Pairing a minibinder with the sheet of a PaaI family thioesterase

An exposed β-sheet poses an awkward chemical problem: it offers little depth for burying a side chain, and its hydrophobic groups lie among polar and charged ones. A binder has to cover the former while leaving the latter with water or a suitable partner. The target here was a PaaI family thioesterase from a Dehalococcoidia bacterium, and the starting design was an 87-residue minibinder. All structures and binding outcomes below came from computation, and none was measured.

Target sequence: MPKPFPHDTPQPETFVGRLGIRVTGKGEGFARCELEVEPWFLNHRGGVVHGGVIFSLVDTGTAAAVHTVMDPDEVCSTIELTLTYLRAVRSGQLVCESRVLRRGNRVVFLEAEVFNDGELVAKGLGTYYVTRGKGPKAPEAP

Starting binder: GRTKLIELKMNKKEALELAEKLVEAYKEEVKEEDEDDEASVVEKIIPLDDDDVMYFIKVQAVKSPKQLQINIVVDKNDDAEVFILEN

Predicted complex (target, then binder):
């Protein structure tokens, strides 16, 4: 059975959907995300993809990987996600491969690699906190 | 390169002392590889649920992508779980 996490079905009303990020593979501590570079991703000068786009791909990929090692009643939140940009990106396809390095009792460590047409362009290291959240109710903002 | 991860258990005092030694040793390693390089250190204390506390320490070389990260999760009994990540 396909996993409940969306693979090739973007949600067009969401941030991820509008960017075009797709989760194309996942399992046992691993997730693969893909993104086609579009002209509107480019920074205001210099013709380079905005770093925030690459970070969003990594954020999506690491979250997807964390979910593969969580129980159904657990929730997670990011403690830290650090991305080191190694090469500028201008066009083509971006692929993020994320994997769980270790799951402790309440902490998950992840590594991510971002490839642009097969070339490594960024590396990420993420730390997530996992706890048993209860109920769908969230505090309402004033 | 894969990130190497080591997990250890000890008490809070031992964990903080180990972290200090690892940070100093890593700073020297950065200089041994390039005498003109140097390391920056970021330290944070992050409260967690159930009165647990995480100490987050990152040592980043300025001229290279080398980095060391240490996470210490301390519980209410001062028992610590230490995670050491090296790039």
């Amino acid at each position: 059975m396909p996993k409940p996490f969306p693979h090739d079905t973007p949600q067009p009303e969401t941030f991820v959907g509008r960017l075009g990020i797709r989760v194309t593979g996942k399992g046992e501590g691993f997730a693969r995300c893909e993104l086609e570079v579009e002209p509107w991703f480019l920074n205001h000068r210099g013709g380079v993809v905005h770093g925030g786009v690459i970070f969003s791909l990594v954020d999506t990929g690491t979250a997807a990987a964390v979910h593969t090692v969580m129980d159904p009643d657990e929730v997670c939140s990011t403690i830290e996600l650090t991305l080191t940009y190694l090469r500028a990106v201008r066009s083509g396809q971006l692929v993020c491969e994320s994997r769980v390095l270790r799951r402790g009792n309440r902490v998950v460590f992840l590594e991510a690699e971002v490839f642009n047409d097969g070339e490594l362009v960024a590396k990420g290291l993420g730390t997530y906190y996992v706890t048993r959240g209860k109920g769908p109710k969230a505090p309402e903002a004033p | 390169g894969r990130t190497k991860l080591i997990e250890l258990k000890m008490n809070k005092k031992e964990a903080l002392e180990l972290a200090e030694k690892l940070v100093e040793a890593y700073k020297e390693e950065v200089k041994e590889e390039d005498e003109d390089d140097e390391a920056s250190v970021v330290e944070k204390i992050i409260p967690l649920d159930d009165d647990d506390v995480m100490y987050f320490i990152k040592v980043q070389a300025v001229k290279s992508p080398k980095q060391l990260q240490i996470n210490i999760v301390v519980d209410k009994n001062d028992d610590a779980e230490v995670f050491i990540l090296e790039n």

The site combined nonpolar target residues (I79, L101, V107, F109, L125) with the aromatic Y129, several threonines, and the charges of E80, R102, R106, E111 and K123. The binder met them with five strands and its N-terminal loop. Each mutant was compared with the parent sequence, meaning the best design up to that point, and its mutations were carried forward only if it replaced that parent.

The first mutant, D49H/F83L, scored far below the parent in the prediction. Binder D49 had rested against target Y129 and formed a backbone hydrogen bond with it, while binder F83 had covered target F109. The mutant could not be placed reliably, so the cost of removing the acid could not be separated from that of removing the ring.

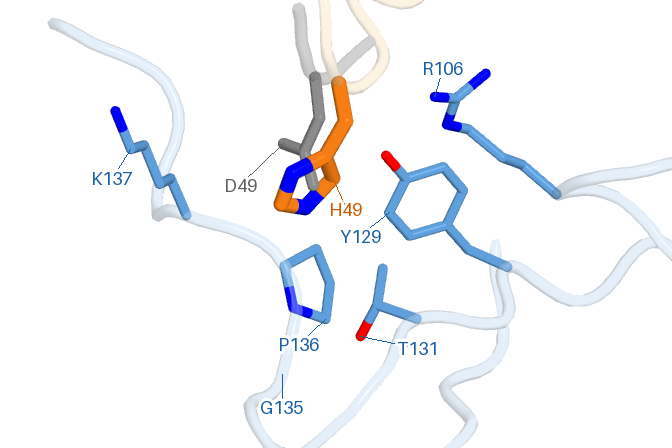
D49H is shown near target R106 and Y129, with the old side chain gray, the new one orange and target residues blue. The close-ups each come from a single predicted structure, whose polar contacts are dashed; the description keeps to bonds found in a majority of the models.

With T3I/M54Q, predicted affinity fell. Binder T3 had touched target L101 and hydrogen-bonded to E111, and binder M54 had lain across target I79 and V107. The new binding mode was uncertain, but isoleucine lacks threonine's hydroxyl and glutamine brings a polar amide to a greasy patch, so either could have been a mismatch.

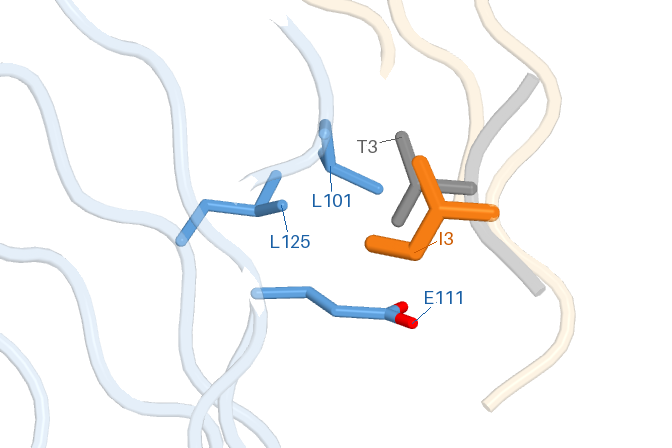
T3I is shown with target L101, E111 and L125.

G1S/D52F raised predicted affinity sharply and became the parent sequence. Binder S1 kept the backbone hydrogen bond to target K123. At position 52, phenylalanine gave up a salt bridge to target R106 and lay against N105 and R106, while binder D49 gained a salt bridge to that arginine and a hydrogen bond to Y129. An aromatic ring can pair well with arginine, so the gain plausibly came from covering R106 while a neighboring acid met its charge, although S1 may have contributed.

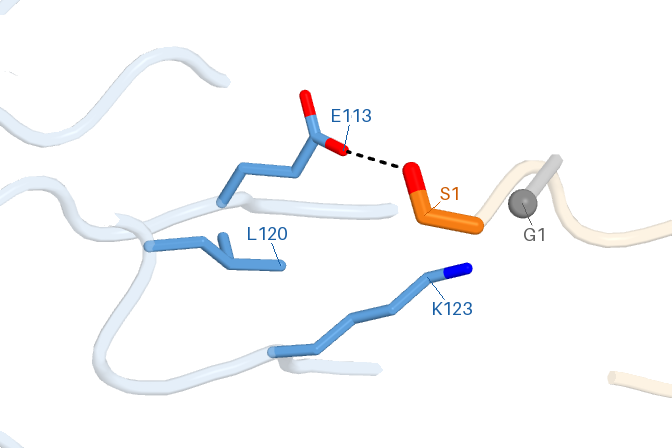
G1S is shown with target E113, L120 and K123.

Q69K/V73I came out behind in the prediction. Binder K69 kept the hydrogen bond to target T127 and added a salt bridge to E80, but lost glutamine's contact with L125. Position 73 touched target V107 before and after, and binder L85 also left L125. An exposed salt bridge competes with water and may not repay lost packing.

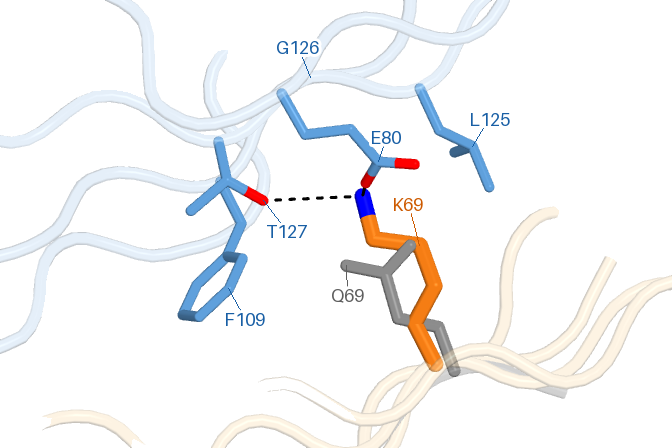
Q69K is shown with target E80, F109, L125 and T127.

Predicted affinity was much lower for V73A/F83L. In the parent, binder V73 touched target V107, and binder F83 spanned R102, V107 and F109. Both mutations shrank side chains over the same patch, which may have left it poorly covered, though no dependable model of the complex emerged.

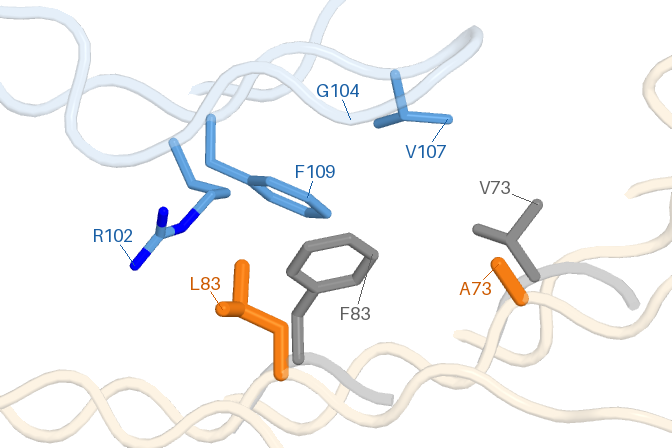
F83L and V73A are shown with target R102, V107 and F109.

L48K/E81Q was computed to be unfavorable. Binder K48 still lay against target Y129, but Q81 lost the hydrogen bond that glutamate had made to the backbone of target N105. Together the mutations made the binder more positive near target R106, a likely source of repulsion.

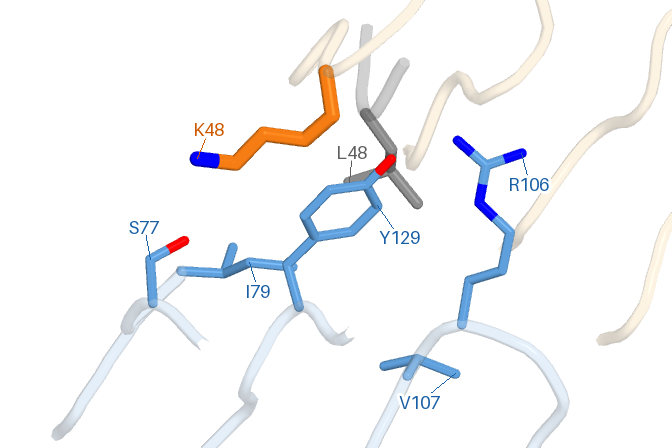
L48K is shown with target I79, R106, V107 and Y129.

For P65G/V73I, predicted affinity rose, and this mutant took over as parent. Binder P65 had made no lasting contact, and glycine only grazed target T84 and K123. I73 stayed on target V107, while binder R2 gained a backbone hydrogen bond to target E111 and a salt bridge to E113. Because V73I had also appeared in a losing mutant, it was no guarantee of improvement; the backbone freedom of glycine may have helped the binder settle.

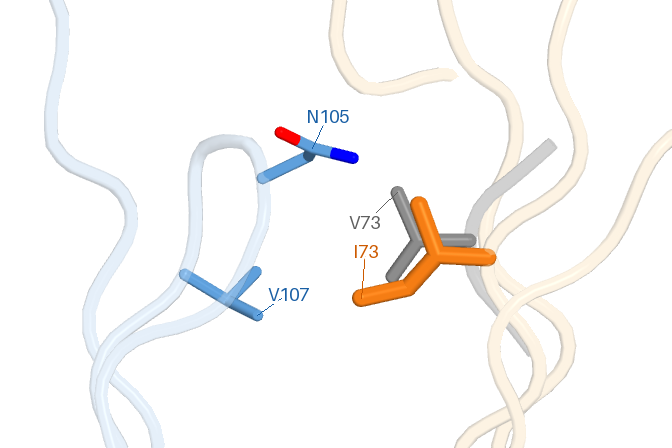
V73I is shown with target N105 and V107.

K58T/Q67I left predicted affinity about unchanged, and the parent was kept. Binder K58 had rested on target T82 and Q67 on target L125, and their replacements made only glancing contacts there. New backbone hydrogen bonds from binder G65 to target T84 and from binder N87 to target K123 may have balanced the loss of the bond between binder Q69 and target T127.

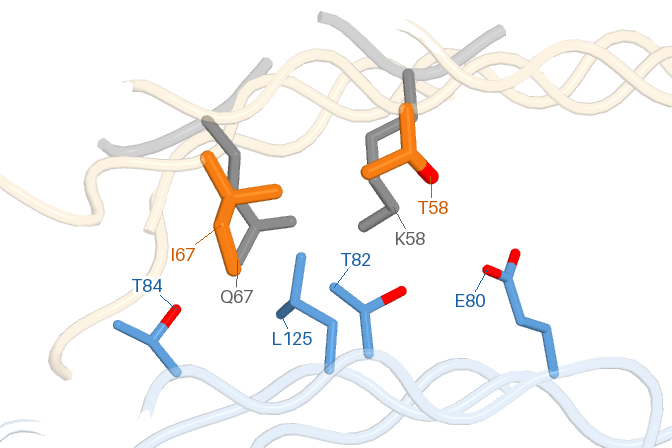
Q67I and K58T are shown with target E80, T82, T84 and L125.

L48I/L85M scored below the parent in the prediction. Binder I48 stayed against target Y129 and added a backbone hydrogen bond, and M85 touched target F109 as leucine had. These local contacts did not explain the decline, although binder N87 lost its hold on target K123.

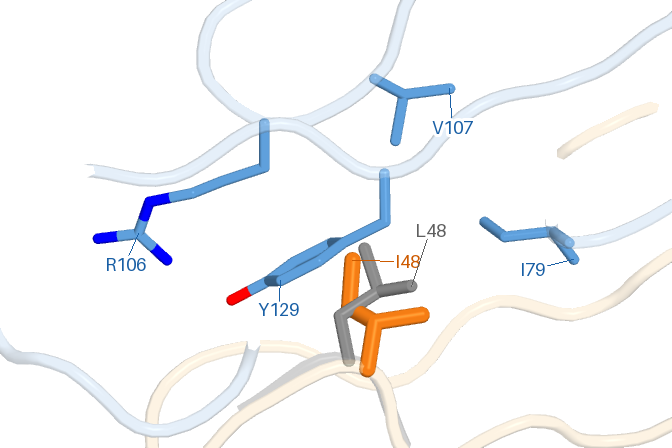
L48I is shown with target I79, R106, V107 and Y129.

Predicted affinity fell steeply with D49A/F56R. Alanine at binder position 49 kept contact with target Y129 but could not form the salt bridge to R106, and binder D51 lost its bridge to that arginine too. Binder R56 turned phenylalanine's contact with target E80 into an ion pair. Neither this nor a new bridge from binder D50 to R106 rescued the mutant, suggesting that the exact placement of a charge mattered.

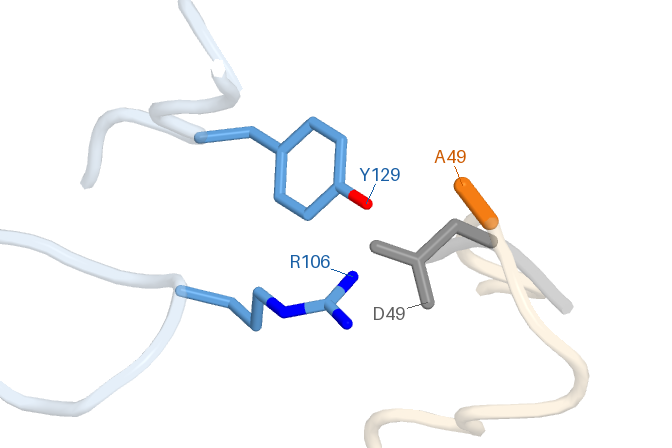
D49A is shown with target R106 and Y129.

I73L/F83D lowered predicted affinity. Binder L73 still touched target V107. Binder D83 exchanged the ring's packing against target R102 for a salt bridge and remained beside F109. The charges were complementary, but stripping water from a carboxylate next to a phenyl ring is costly, which may have outweighed the pairing.

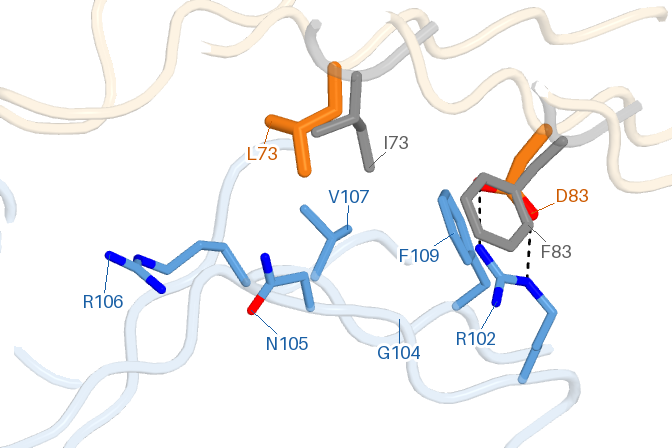
F83D and I73L are shown with target R102, V107 and F109.

Next, L48F/F83Y came out behind the parent in the prediction. Binder F48 reached beyond target Y129 to I79 and V107, whereas Y83 kept F109 but lost R102. Binder D51, Q67 and Q69 lost contacts with target R106, L125 and T127, respectively. The bulkier residue at 48 may have gained local contact at the expense of the wider fit.

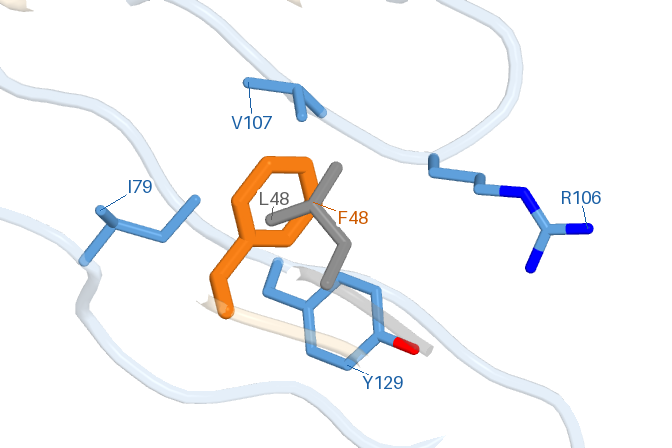
L48F is shown with target I79, R106, V107 and Y129.

F56N/F83V scored about level with the parent in the prediction and was not kept. Binder N56 only brushed target E80, where the ring had lain, and V83 held F109 but no longer reached R102. Binder K44 gained a salt bridge to E80, and binder E7 moved against R102, perhaps compensating. In this combination, neither ring was indispensable.

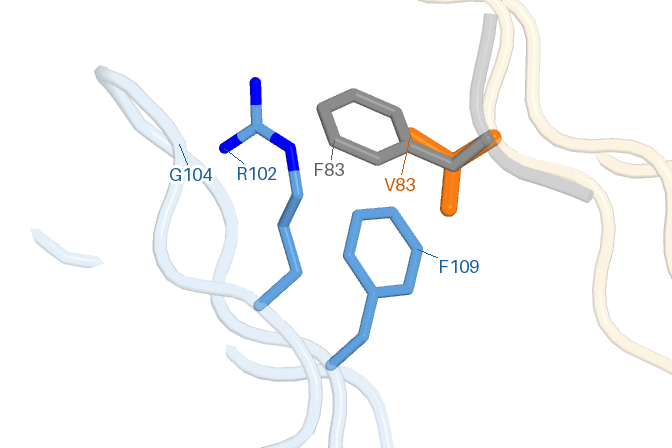
F83V is shown with target R102, G104 and F109.

Predicted affinity was higher for Q67I/F83Y, which became the parent sequence. Binder I67 lay against target L125, a nonpolar match in place of glutamine's amide. Y83 covered both target R102 and F109, as phenylalanine had, and binder K58 regained a hydrogen bond to target T82. Each mutation had appeared before with another partner without a gain, so the benefit could be assigned only to the pair.

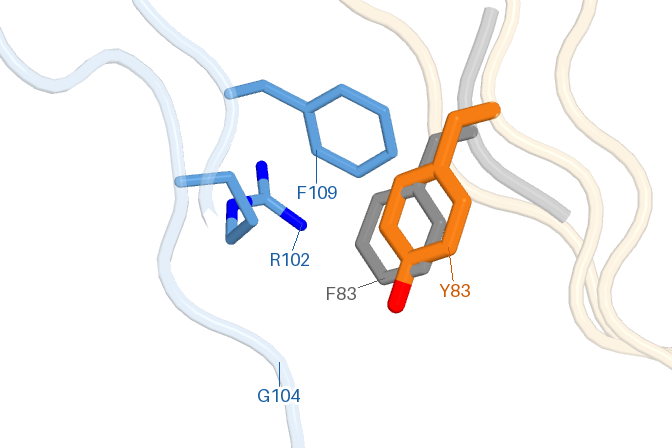
F83Y is shown with target R102, G104 and F109.

L48V/N87D was computed to be strongly unfavorable. The shorter V48 still reached target Y129. Binder N87 had lain against target K123 and L125, but aspartate made no stable contact, despite the nearby lysine. Binder T3 also lost contacts with target E111 and L125, suggesting that the region around both binder termini had loosened.

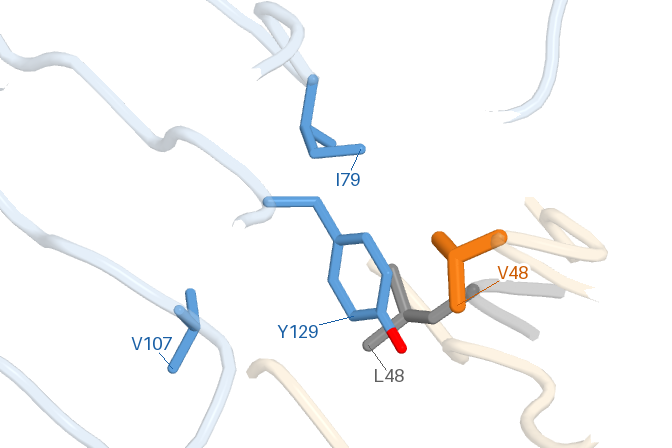
L48V is shown with target I79, V107 and Y129.

D49Y/N87E fell far behind in the prediction, and the binder shifted on the target. Binder Y49 abandoned aspartate's salt bridge to target R106 and hydrogen bond to Y129, touching T131 and G135 instead. Binder E87 left target K123 and L125, and binder T3 came away from target E111. Both changes echoed earlier losses, and either could have displaced the binder.

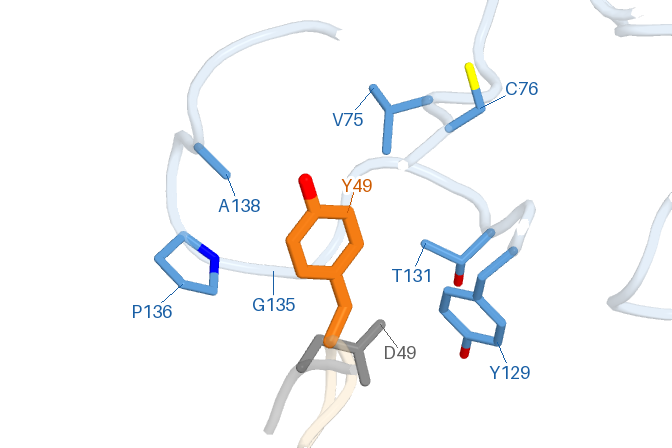
D49Y is shown with target Y129, T131 and G135, with the old binder laid onto the new pose.

With S1D/N71E, predicted affinity went down. Binder position 1 moved from a faint contact with target E111 to one with E113. Binder E71 stayed against target F109 and added a hydrogen bond to T127. One new acid thus approached target glutamates and the other sat on a hydrophobic ring, either of which could have cost more than the bond returned.

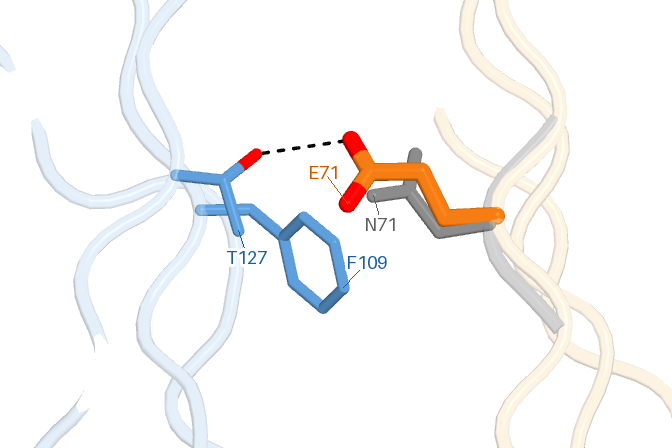
N71E is shown with target F109 and T127.

I67V/L85Y brought a large drop in predicted affinity. Shortening binder I67 by one carbon removed its contact with target L125, while the larger Y85 still touched F109. Binder T3 again lost contacts with target E111 and L125. A gap at one position and crowding at the other may have unseated this part of the interface.

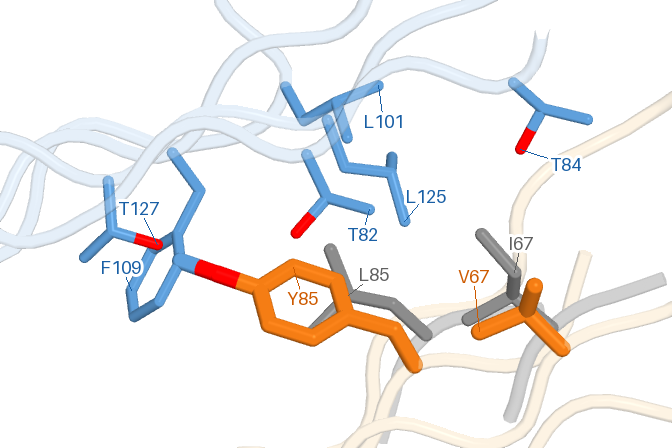
L85Y and I67V are shown with target L101, F109 and L125.

K58Y/Q60L was unfavorable in the prediction. Binder Y58 stayed against target T82 but lost lysine's hydrogen bond, and L60 traded glutamine's hydrogen bond to target T84 for a marginal contact. These threonines seemed better served by flexible polar partners than by added hydrophobic surface.

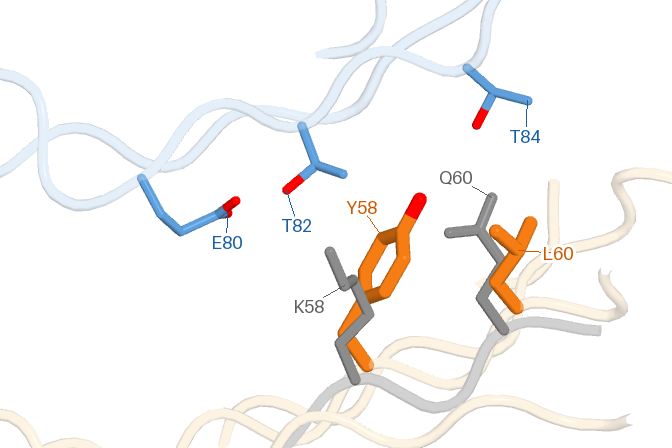
K58Y and Q60L are shown with target E80, T82 and T84.

The best design overall was the Q67I/F83Y mutant, which carried G1S/D52F/P65G/Q67I/V73I/F83Y relative to the start. It scored far above the starting design in the prediction, and its interface was modelled with confidence.

Final binder: SRTKLIELKMNKKEALELAEKLVEAYKEEVKEEDEDDEASVVEKIIPLDDDFVMYFIKVQAVKSGKILQINIIVDKNDDAEVYILEN

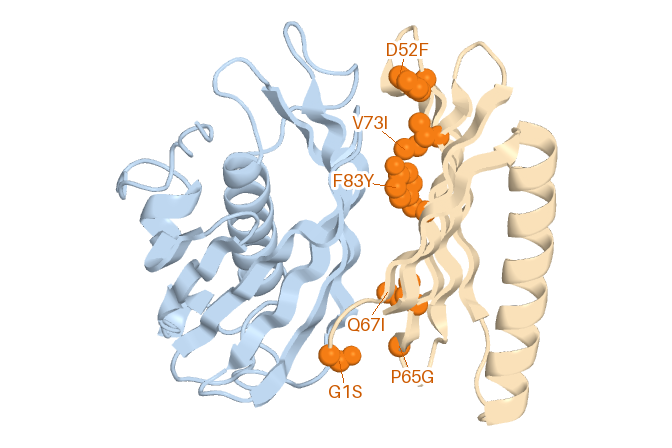
The final complex is shown with the target pale blue, the binder pale orange and the side chains that differ from the start as orange spheres.

Because mutations came in pairs, the preferences at single positions remained inferences. The predictions favored nonpolar coverage of the target's hydrophobic strip: binder M54 on I79, I73 on V107, L85 on F109, I67 on L125 and L48 on Y129. Shape appeared to matter, since every mutant that replaced L48 or L85 lost ground. At binder position 83, tyrosine spanning target R102 and F109 did best, although valine was tolerated in one combination.

Around that strip, the predictions favored specific polar partners. Target R106 was best met by an aromatic ring at binder position 52 together with the acids D49 and D51, and every mutant lacking D49 fared much worse. Binder E7 paired with target R102, binder T3 hydrogen-bonded to target E111, and binder K58 and Q60 satisfied target T82 and T84. Glycine at 65 and neutral amides at 69, 71 and 87 completed the preferred binder. The predictions argued against acids at binder positions 71, 83 and 87, against a positive charge at 48, and against adding a salt bridge or a larger side chain at the expense of contacts already in place.